The target was the DUF6415 family natural product biosynthesis protein from Streptomyces.

Target sequence: MARADGTNSTLPVDVTLISETVSTALESREGTPDRATCETWYRWLAGHLALLAPIAVEQAPRWRDPQRTLLVEATAASVTRALADGLPADRHAAYVYVQELARECRGLLGLVLDQPRDGQ

Starting nanobody, numbered sequentially along the chain: QWQLVESGGGLVQAGGSLRLSCTASGFTFSDFAMGWYRQTAGNEREWVAFIINEIITVYADSVKGRFTISRDNAKNTVYLQMNSLKPEDTAVYYCAAVDLGNPDKRHWGQGTPVTVSS

Predicted complex (target, then binder):
Amino acid sequence: MARADGTNSTLPVDVTLISETVSTALESREGTPDRATCETWYRWLAGHLALLAPIAVEQAPRWRDPQRTLLVEATAASVTRALADGLPADRHAAYVYVQELARECRGLLGLVLDQPRDGQ
Amino acid sequence: QWQLVESGGGLVQAGGSLRLSCTASGFTFSDFAMGWYRQTAGNEREWVAFIINEIITVYADSVKGRFTISRDNAKNTVYLQMNSLKPEDTAVYYCAAVDLGNPDKRHWGQGTPVTVSS
Repeated sequence: MARADGTNSTLPVDVTLISETVSTALESREGTPDRATCETWYRWLAGHLALLAPIAVEQAPRWRDPQRTLLVEATAASVTRALADGLPADRHAAYVYVQELARECRGLLGLVLDQPRDGQ
Repeated sequence: QWQLVESGGGLVQAGGSLRLSCTASGFTFSDFAMGWYRQTAGNEREWVAFIINEIITVYADSVKGRFTISRDNAKNTVYLQMNSLKPEDTAVYYCAAVDLGNPDKRHWGQGTPVTVSS
């Protein structure tokens, strides 16, 4: 997702927005949010993951580190499977699912932000 | 407006191959994750393969190594290449589209039947 303002970014994602979405979904709470709230977070997280996963997969070989490549591929596959499953109908299951997606999103964002250098 | 049309199903002998196609219209195809699901009588629909872009794919364990999902964004089409077919693969196969900006809903095709005879 490209920024529309006059500033240039080296990454095609809004890091602040993604971080805020993750923090919102993982915030400690005394109760389970309603399903409509979980649907909103699911929508945002899934969108963020769909932008991040291709970037991470394309950059992984440049690290020349087989363990990093395996981690990125496993994370991308897990994200894709989560999208294939869809959001559970049960409110409590939906919240757990959204929390898992948020953790995946945080991990993938970290991998994307950790840009390789020549010879790394 | 949204339309998904599957084709390519039919009757095939065990060990054979089929290629399913699903052509989409009425939306910006590249914004969607695409998938194939299948359903046998009396059972819930189960996902088989999913693809986010031309690179990122996932497969159910029961089809891994035998089925390949791919997409051609210029033709608004997703494919499922099914090799080494088994009688257990007999099902109605459905194309699904998930809007990456609104992924809480799925859009479904009409289904294309696949029968694998022994």

Nothing was measured; all structures and effects on binding are a model's predictions.

## Candidate 1

The binder's valine 58 was swapped to tyrosine and proline 103 to isoleucine. Val58, in CDR2, had rested against target Thr80 and Arg81, and Pro103, in CDR3, against target Tyr42, Arg43 and Ala46. Predicted affinity was lower than for the starting design, which was kept. No reliable pose emerged; either larger side chain may have crowded a target helix.

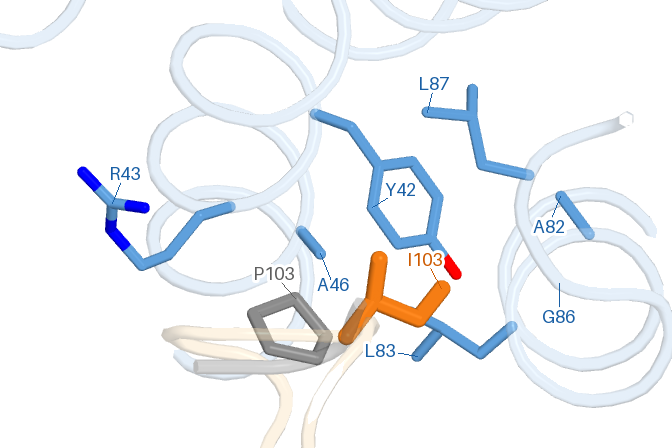
Proline 103 (gray) to isoleucine (orange), laid onto the earlier pose, with target residues including Tyr42, Arg43 and Ala46 in blue. Dashes in these pictures mark polar contacts in a single prediction; the description keeps to bonds found in a majority of the models.

## Candidate 2

Proline 103 to valine was paired with aspartate 104 to glycine. The proline had contacted the target's Tyr42 helix, and the aspartate had sat near target Glu39. The pair outperformed the start in silico and was carried forward. Val103 kept the proline's contacts and added target Leu83, Gly104 grazed target Glu39 and Arg43, and binder Asn102 stopped packing against that arginine. Relief of repulsion between the two carboxylates plausibly contributed.

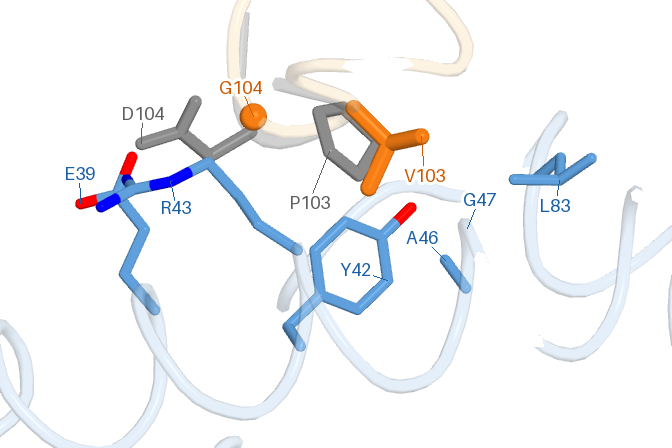
Proline 103 to valine and aspartate 104 to glycine, beside target Glu39, Tyr42, Arg43 and Leu83.

## Candidate 3

The swaps were asparagine 53 to aspartate, valine 58 to serine, asparagine 102 to aspartate and valine 103 to proline. Their main target partners had been, respectively, Pro54, Thr80, Arg43 (through a hydrogen bond) and the patch around Tyr42. The calculation strongly disfavored the combination. It could not be placed confidently, so a cost from added polarity in CDR2 remained conjecture.

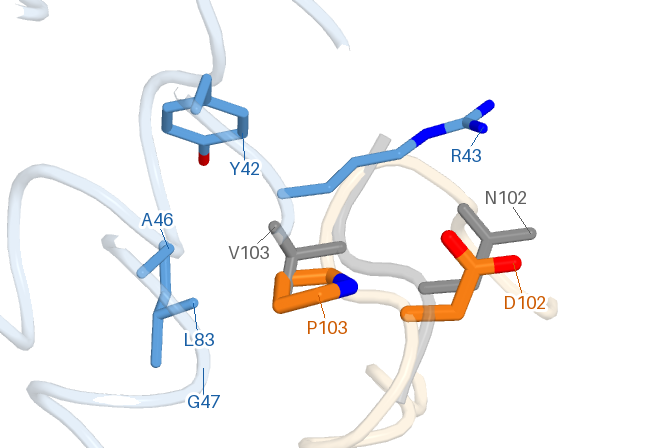
Valine 103 to proline and asparagine 102 to aspartate, with target Tyr42, Arg43 and Leu83.

## Candidate 4

This candidate took serine 30 to arginine, valine 58 to alanine, asparagine 102 to aspartate and glycine 104 to aspartate. Ser30 had lacked a steady partner, Val58 had met target Thr80 and Arg81, and the other two had adjoined target Arg43. The result was a predicted loss. The pose was uncertain, but Asp104 may have renewed the repulsion with target Glu39.

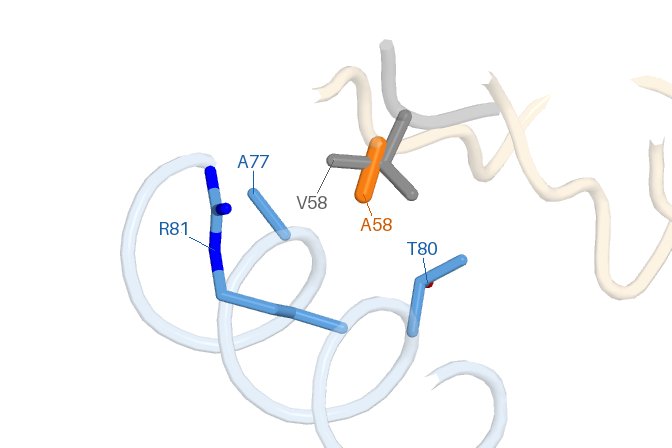
Valine 58 to alanine, facing target Ala77, Thr80 and Arg81.

## Candidate 5

Asparagine 102 to aspartate came with glycine 104 to isoleucine. The asparagine had hydrogen-bonded to target Arg43, which the glycine had only brushed. Predicted affinity was higher, making this the best design so far. Asp102 formed a salt bridge with target Arg43, and Ile104 lay against target Glu39, Tyr42 and Arg43, while Val103 lost contact with the arginine. Charge pairing, added packing or both could explain the gain.

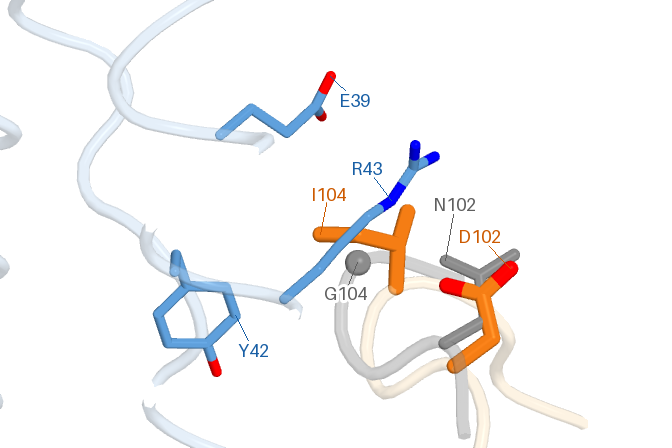
Glycine 104 to isoleucine and asparagine 102 to aspartate, with target Glu39, Tyr42 and Arg43.

## Candidate 6

Alanine 33 to isoleucine and isoleucine 51 to leucine altered positions without steady contacts. Valine 103 to phenylalanine and isoleucine 104 to histidine replaced residues that had both leaned on target Tyr42. The candidate underperformed by a wide margin in silico. No dependable pose was found; a phenyl ring may have been too large for the space by target Ala46 and Leu83.

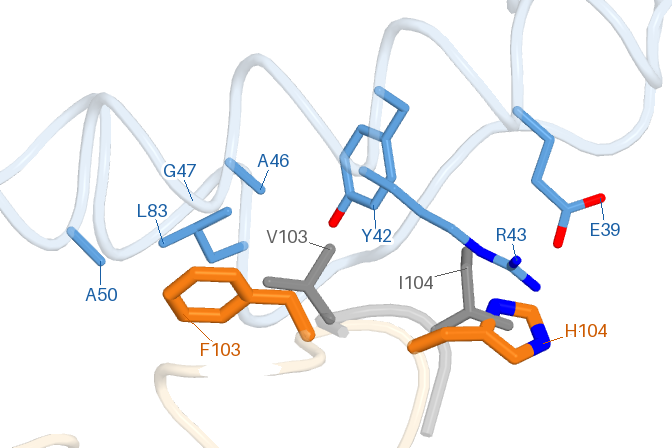
Valine 103 to phenylalanine and isoleucine 104 to histidine, near target Glu39, Tyr42, Ala46 and Leu83.

## Candidate 7

The swaps were isoleucine 56 to methionine, leucine 100 to lysine, valine 103 to isoleucine and arginine 106 to phenylalanine. Ile56 had covered target Ala53, Pro54, Val57 and Ala76, Leu100 and Val103 had bordered target Leu83, and Arg106 had hydrogen-bonded to the backbone of target Leu83 and Ala84. A large predicted loss followed. The pose was unresolved, but phenylalanine cannot donate those bonds, and lysine would bring charge to a nonpolar patch.

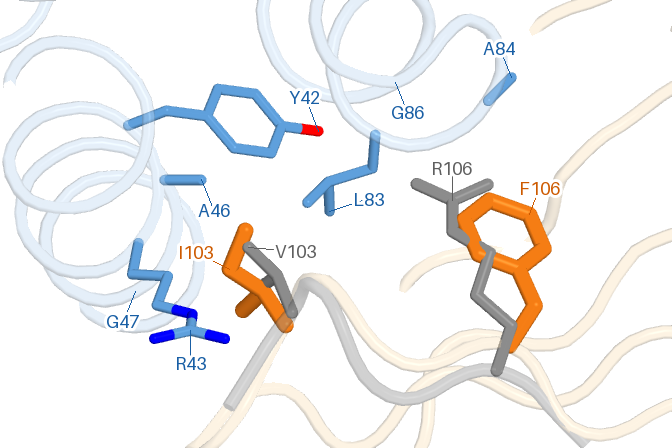
Valine 103 to isoleucine and arginine 106 to phenylalanine, laid onto the earlier pose by target Tyr42, Leu83 and Ala84.

## Candidate 8

Threonine 57 to histidine joined valine 103 to proline, isoleucine 104 to glycine and lysine 105 to isoleucine. Thr57 had skimmed target Thr80, Val103 and Ile104 had packed around target Tyr42, and Lys105 had made no lasting contact. The calculation favored the set, and all four were retained.

Pro103 nestled against target Tyr42, Arg43, Ala46, Gly47 and Leu83, while the other new residues made only glancing contacts. Binder Arg106 lost its bond to target Ala84. A rigid proline beside a flexible glycine may have seated the loop better, although no swap was isolated.

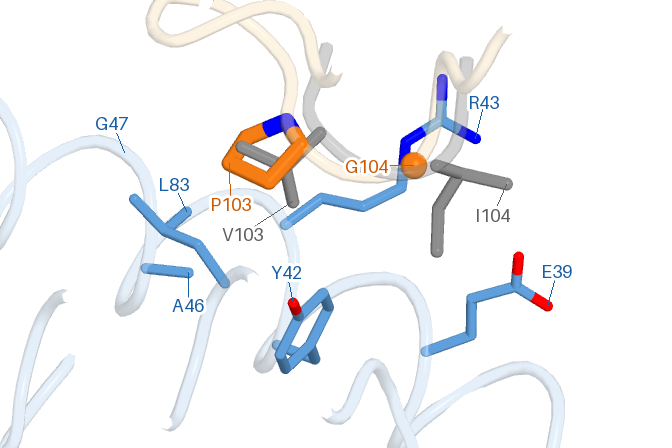
Valine 103 to proline and isoleucine 104 to glycine, with target Tyr42, Arg43, Ala46, Gly47 and Leu83.

## Candidate 9

This candidate combined phenylalanine 32 to tyrosine, isoleucine 56 to leucine, histidine 57 to threonine and valine 58 to serine. Phe32 and His57 had made little or no contact, Ile56 had covered the target's Pro54 patch, and Val58 had met target Ala77, Thr80 and Arg81. Predicted affinity was much lower.

Leu56 kept the same partners, but Ser58 no longer reached target Arg81. Binder Trp47 lost its hydrogen bond to target Asp85 and Leu100 left target Ala50, although Arg106 regained target Ala84. The small, polar serine may have loosened the surrounding packing.

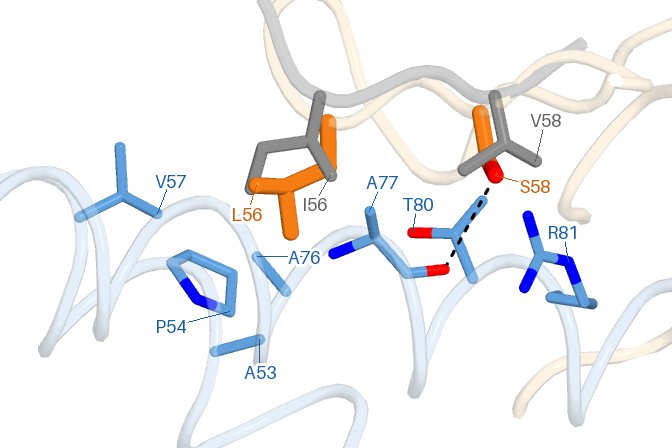
Isoleucine 56 to leucine and valine 58 to serine, with target Pro54, Val57, Thr80 and Arg81.

## Candidate 10

The swaps were isoleucine 51 to leucine, isoleucine 52 to leucine, leucine 100 to tryptophan and aspartate 102 to glycine. Ile51 had grazed target Thr80, Ile52 had contacted target Thr80 and Leu83, Leu100 had met target Ala50, and Asp102 had paired with target Arg43. The set was heavily disfavored by the calculation. With no trustworthy pose, the missing charge and the tryptophan's bulk were only possible causes.

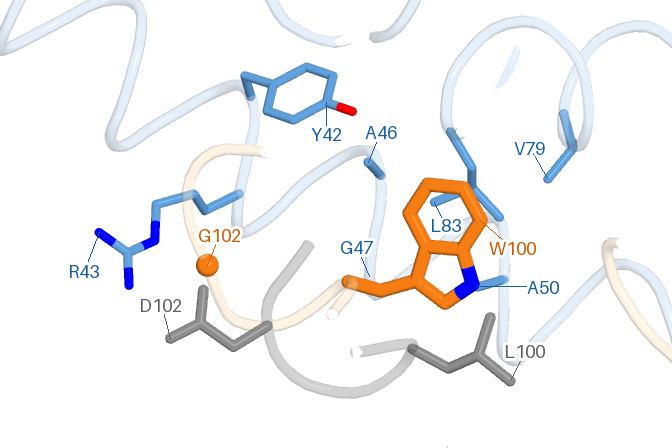
Leucine 100 to tryptophan and aspartate 102 to glycine, laid onto the earlier pose near target Arg43, Ala50 and Leu83.

## Candidate 11

Valine 58 to serine and aspartate 102 to asparagine altered the packing around target Thr80 and the salt bridge to target Arg43. The predicted loss was large. Asn102 merely rested against the arginine, and Ser58 again missed target Arg81. Binder Trp47 once more lost its bond to target Asp85, Ile56 left target Ala76, and Pro103 left target Gly47. Both swaps may have contributed.

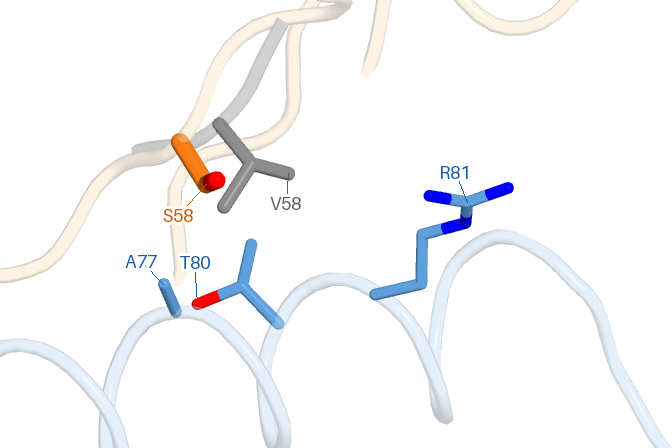
Valine 58 to serine, opposite target Ala77, Thr80 and Arg81.

## Candidate 12

Isoleucine 52 to leucine accompanied arginine 106 to phenylalanine. Ile52 had lain on target Thr80 and Leu83, and Arg106 had hydrogen-bonded to target Tyr42 and the Leu83 backbone. The pair greatly underperformed in silico. Its placement was uncertain, but losing those bonds or shifting the side-chain branch at position 52 could have been responsible.

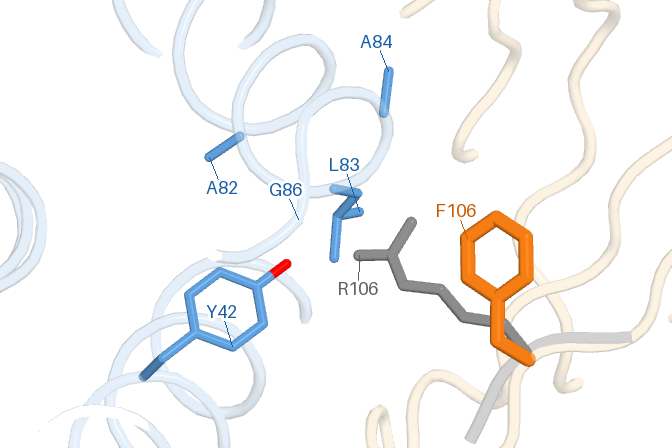
Arginine 106 to phenylalanine, laid onto the earlier pose beside target Tyr42, Leu83 and Ala84.

## Candidate 13

Leucine 100 to phenylalanine and arginine 106 to asparagine replaced the partners of target Ala50 and of target Tyr42 and Leu83, respectively. Predicted affinity was far lower. No clear pose resulted. Asparagine can donate hydrogen bonds but was perhaps too short here, and the ring may have fitted poorly.

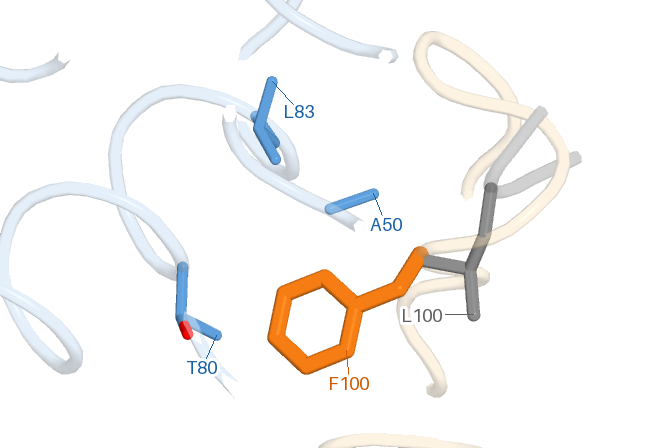
Leucine 100 to phenylalanine, with target Ala50, Thr80 and Leu83.

## Candidate 14

Isoleucine 52 to leucine was combined with leucine 100 to tyrosine. The former had touched target Thr80 and Leu83, the latter target Ala50. The calculation strongly disfavored the pair. Leu52 shifted to target Ala50 and Pro54, Tyr100 stayed on that alanine, and binder Pro103 and Arg106 both lost target Tyr42. The altered shapes seemingly disturbed the seating of CDR3.

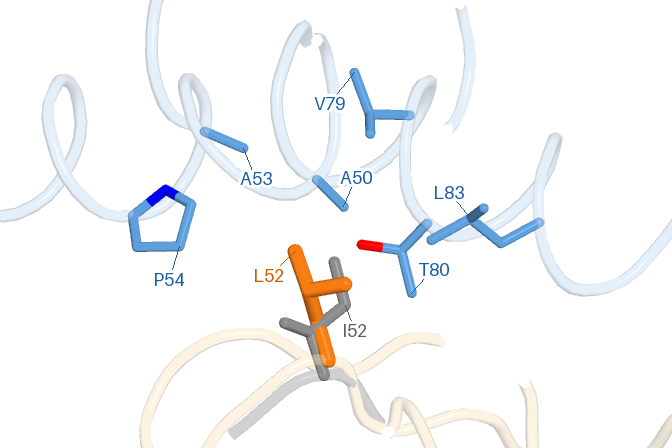
Isoleucine 52 to leucine, among target Ala50, Pro54, Thr80 and Leu83.

## Candidate 15

The swaps were phenylalanine 32 to tyrosine, at a position without steady contact, and glycine 104 to aspartate, at one brushing target Arg43. They brought a large predicted loss. Although the pose was unreliable, this again fitted repulsion between Asp104 and target Glu39.

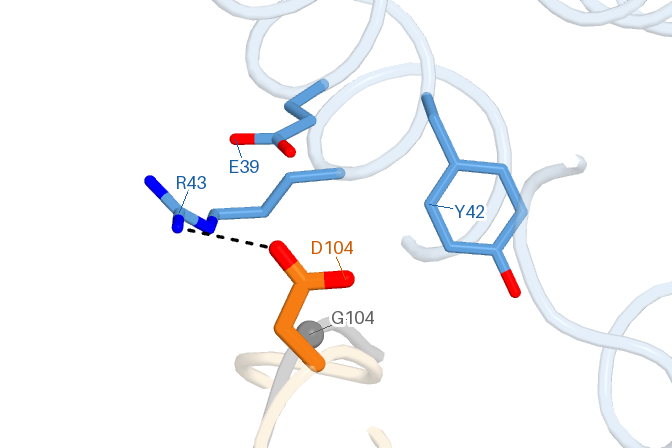
Glycine 104 to aspartate, near target Glu39, Tyr42 and Arg43.

## Candidate 16

Isoleucine 55 to glycine came with valine 58 to alanine. Ile55 had lacked a stable partner, whereas Val58 had spanned target Ala77, Thr80 and Arg81. Predicted affinity was essentially unchanged, and the best design so far stayed. Ala58 touched only target Thr80, which binder Ile52 no longer packed against. The thinner contacts did not explain this tolerance.

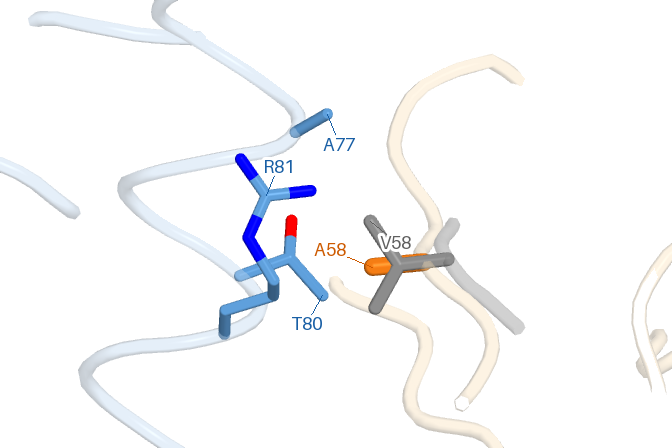
Valine 58 to alanine, alongside target Ala77, Thr80 and Arg81.

## Candidate 17

Alanine 33 to glycine was paired with isoleucine 55 to glycine. Ala33, in CDR1, had just reached target Leu83, and Ile55 had made no steady contact. This candidate outperformed the best design so far in silico and replaced it. Neither glycine held a contact, but binder Leu100 now packed against target Leu83. Extra room or backbone freedom may have let the loops settle.

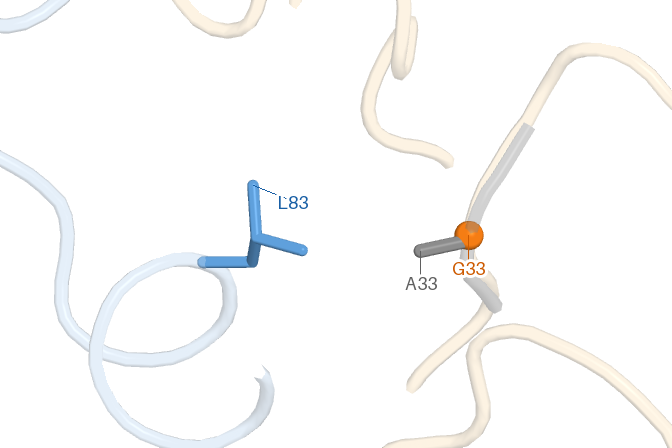
Alanine 33 to glycine, with target Leu83.

## What the predictions favored

Candidate 17 was the overall best, with a confidently modelled interface and much higher predicted affinity than the start. It carried Gly33, Gly55, His57, Asp102, Gly104 and Ile105.

Final sequence: QWQLVESGGGLVQAGGSLRLSCTASGFTFSDFGMGWYRQTAGNEREWVAFIINEGIHVYADSVKGRFTISRDNAKNTVYLQMNSLKPEDTAVYYCAAVDLGDPGIRHWGQGTPVTVSS

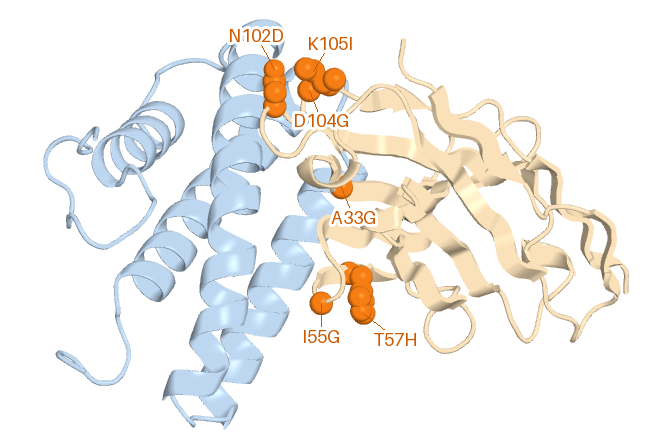
The final complex, with the target pale blue, the binder pale orange and side chains differing from the start as orange spheres.

The predictions favored moderately sized nonpolar side chains against the target's helices: Ile52 on target Thr80 and Leu83, Ile56 on target Pro54, Val57 and Ala76, Val58 around target Thr80, Leu100 between target Ala50 and Leu83, and proline or valine at 103 by target Tyr42. Binder Tyr37, Trp47 and Phe50, never varied, gathered around target Ala84. The favored polar anchors were Asp102, paired with target Arg43, and Arg106, bonded to target Tyr42 and the Leu83 backbone.

On the binder, the calculations argued against aspartate at 104, serine at 58, leucine at 52, aromatic rings or lysine at 100, and replacing Arg106. Every candidate carried several swaps, so these preferences were inferred from recurring patterns.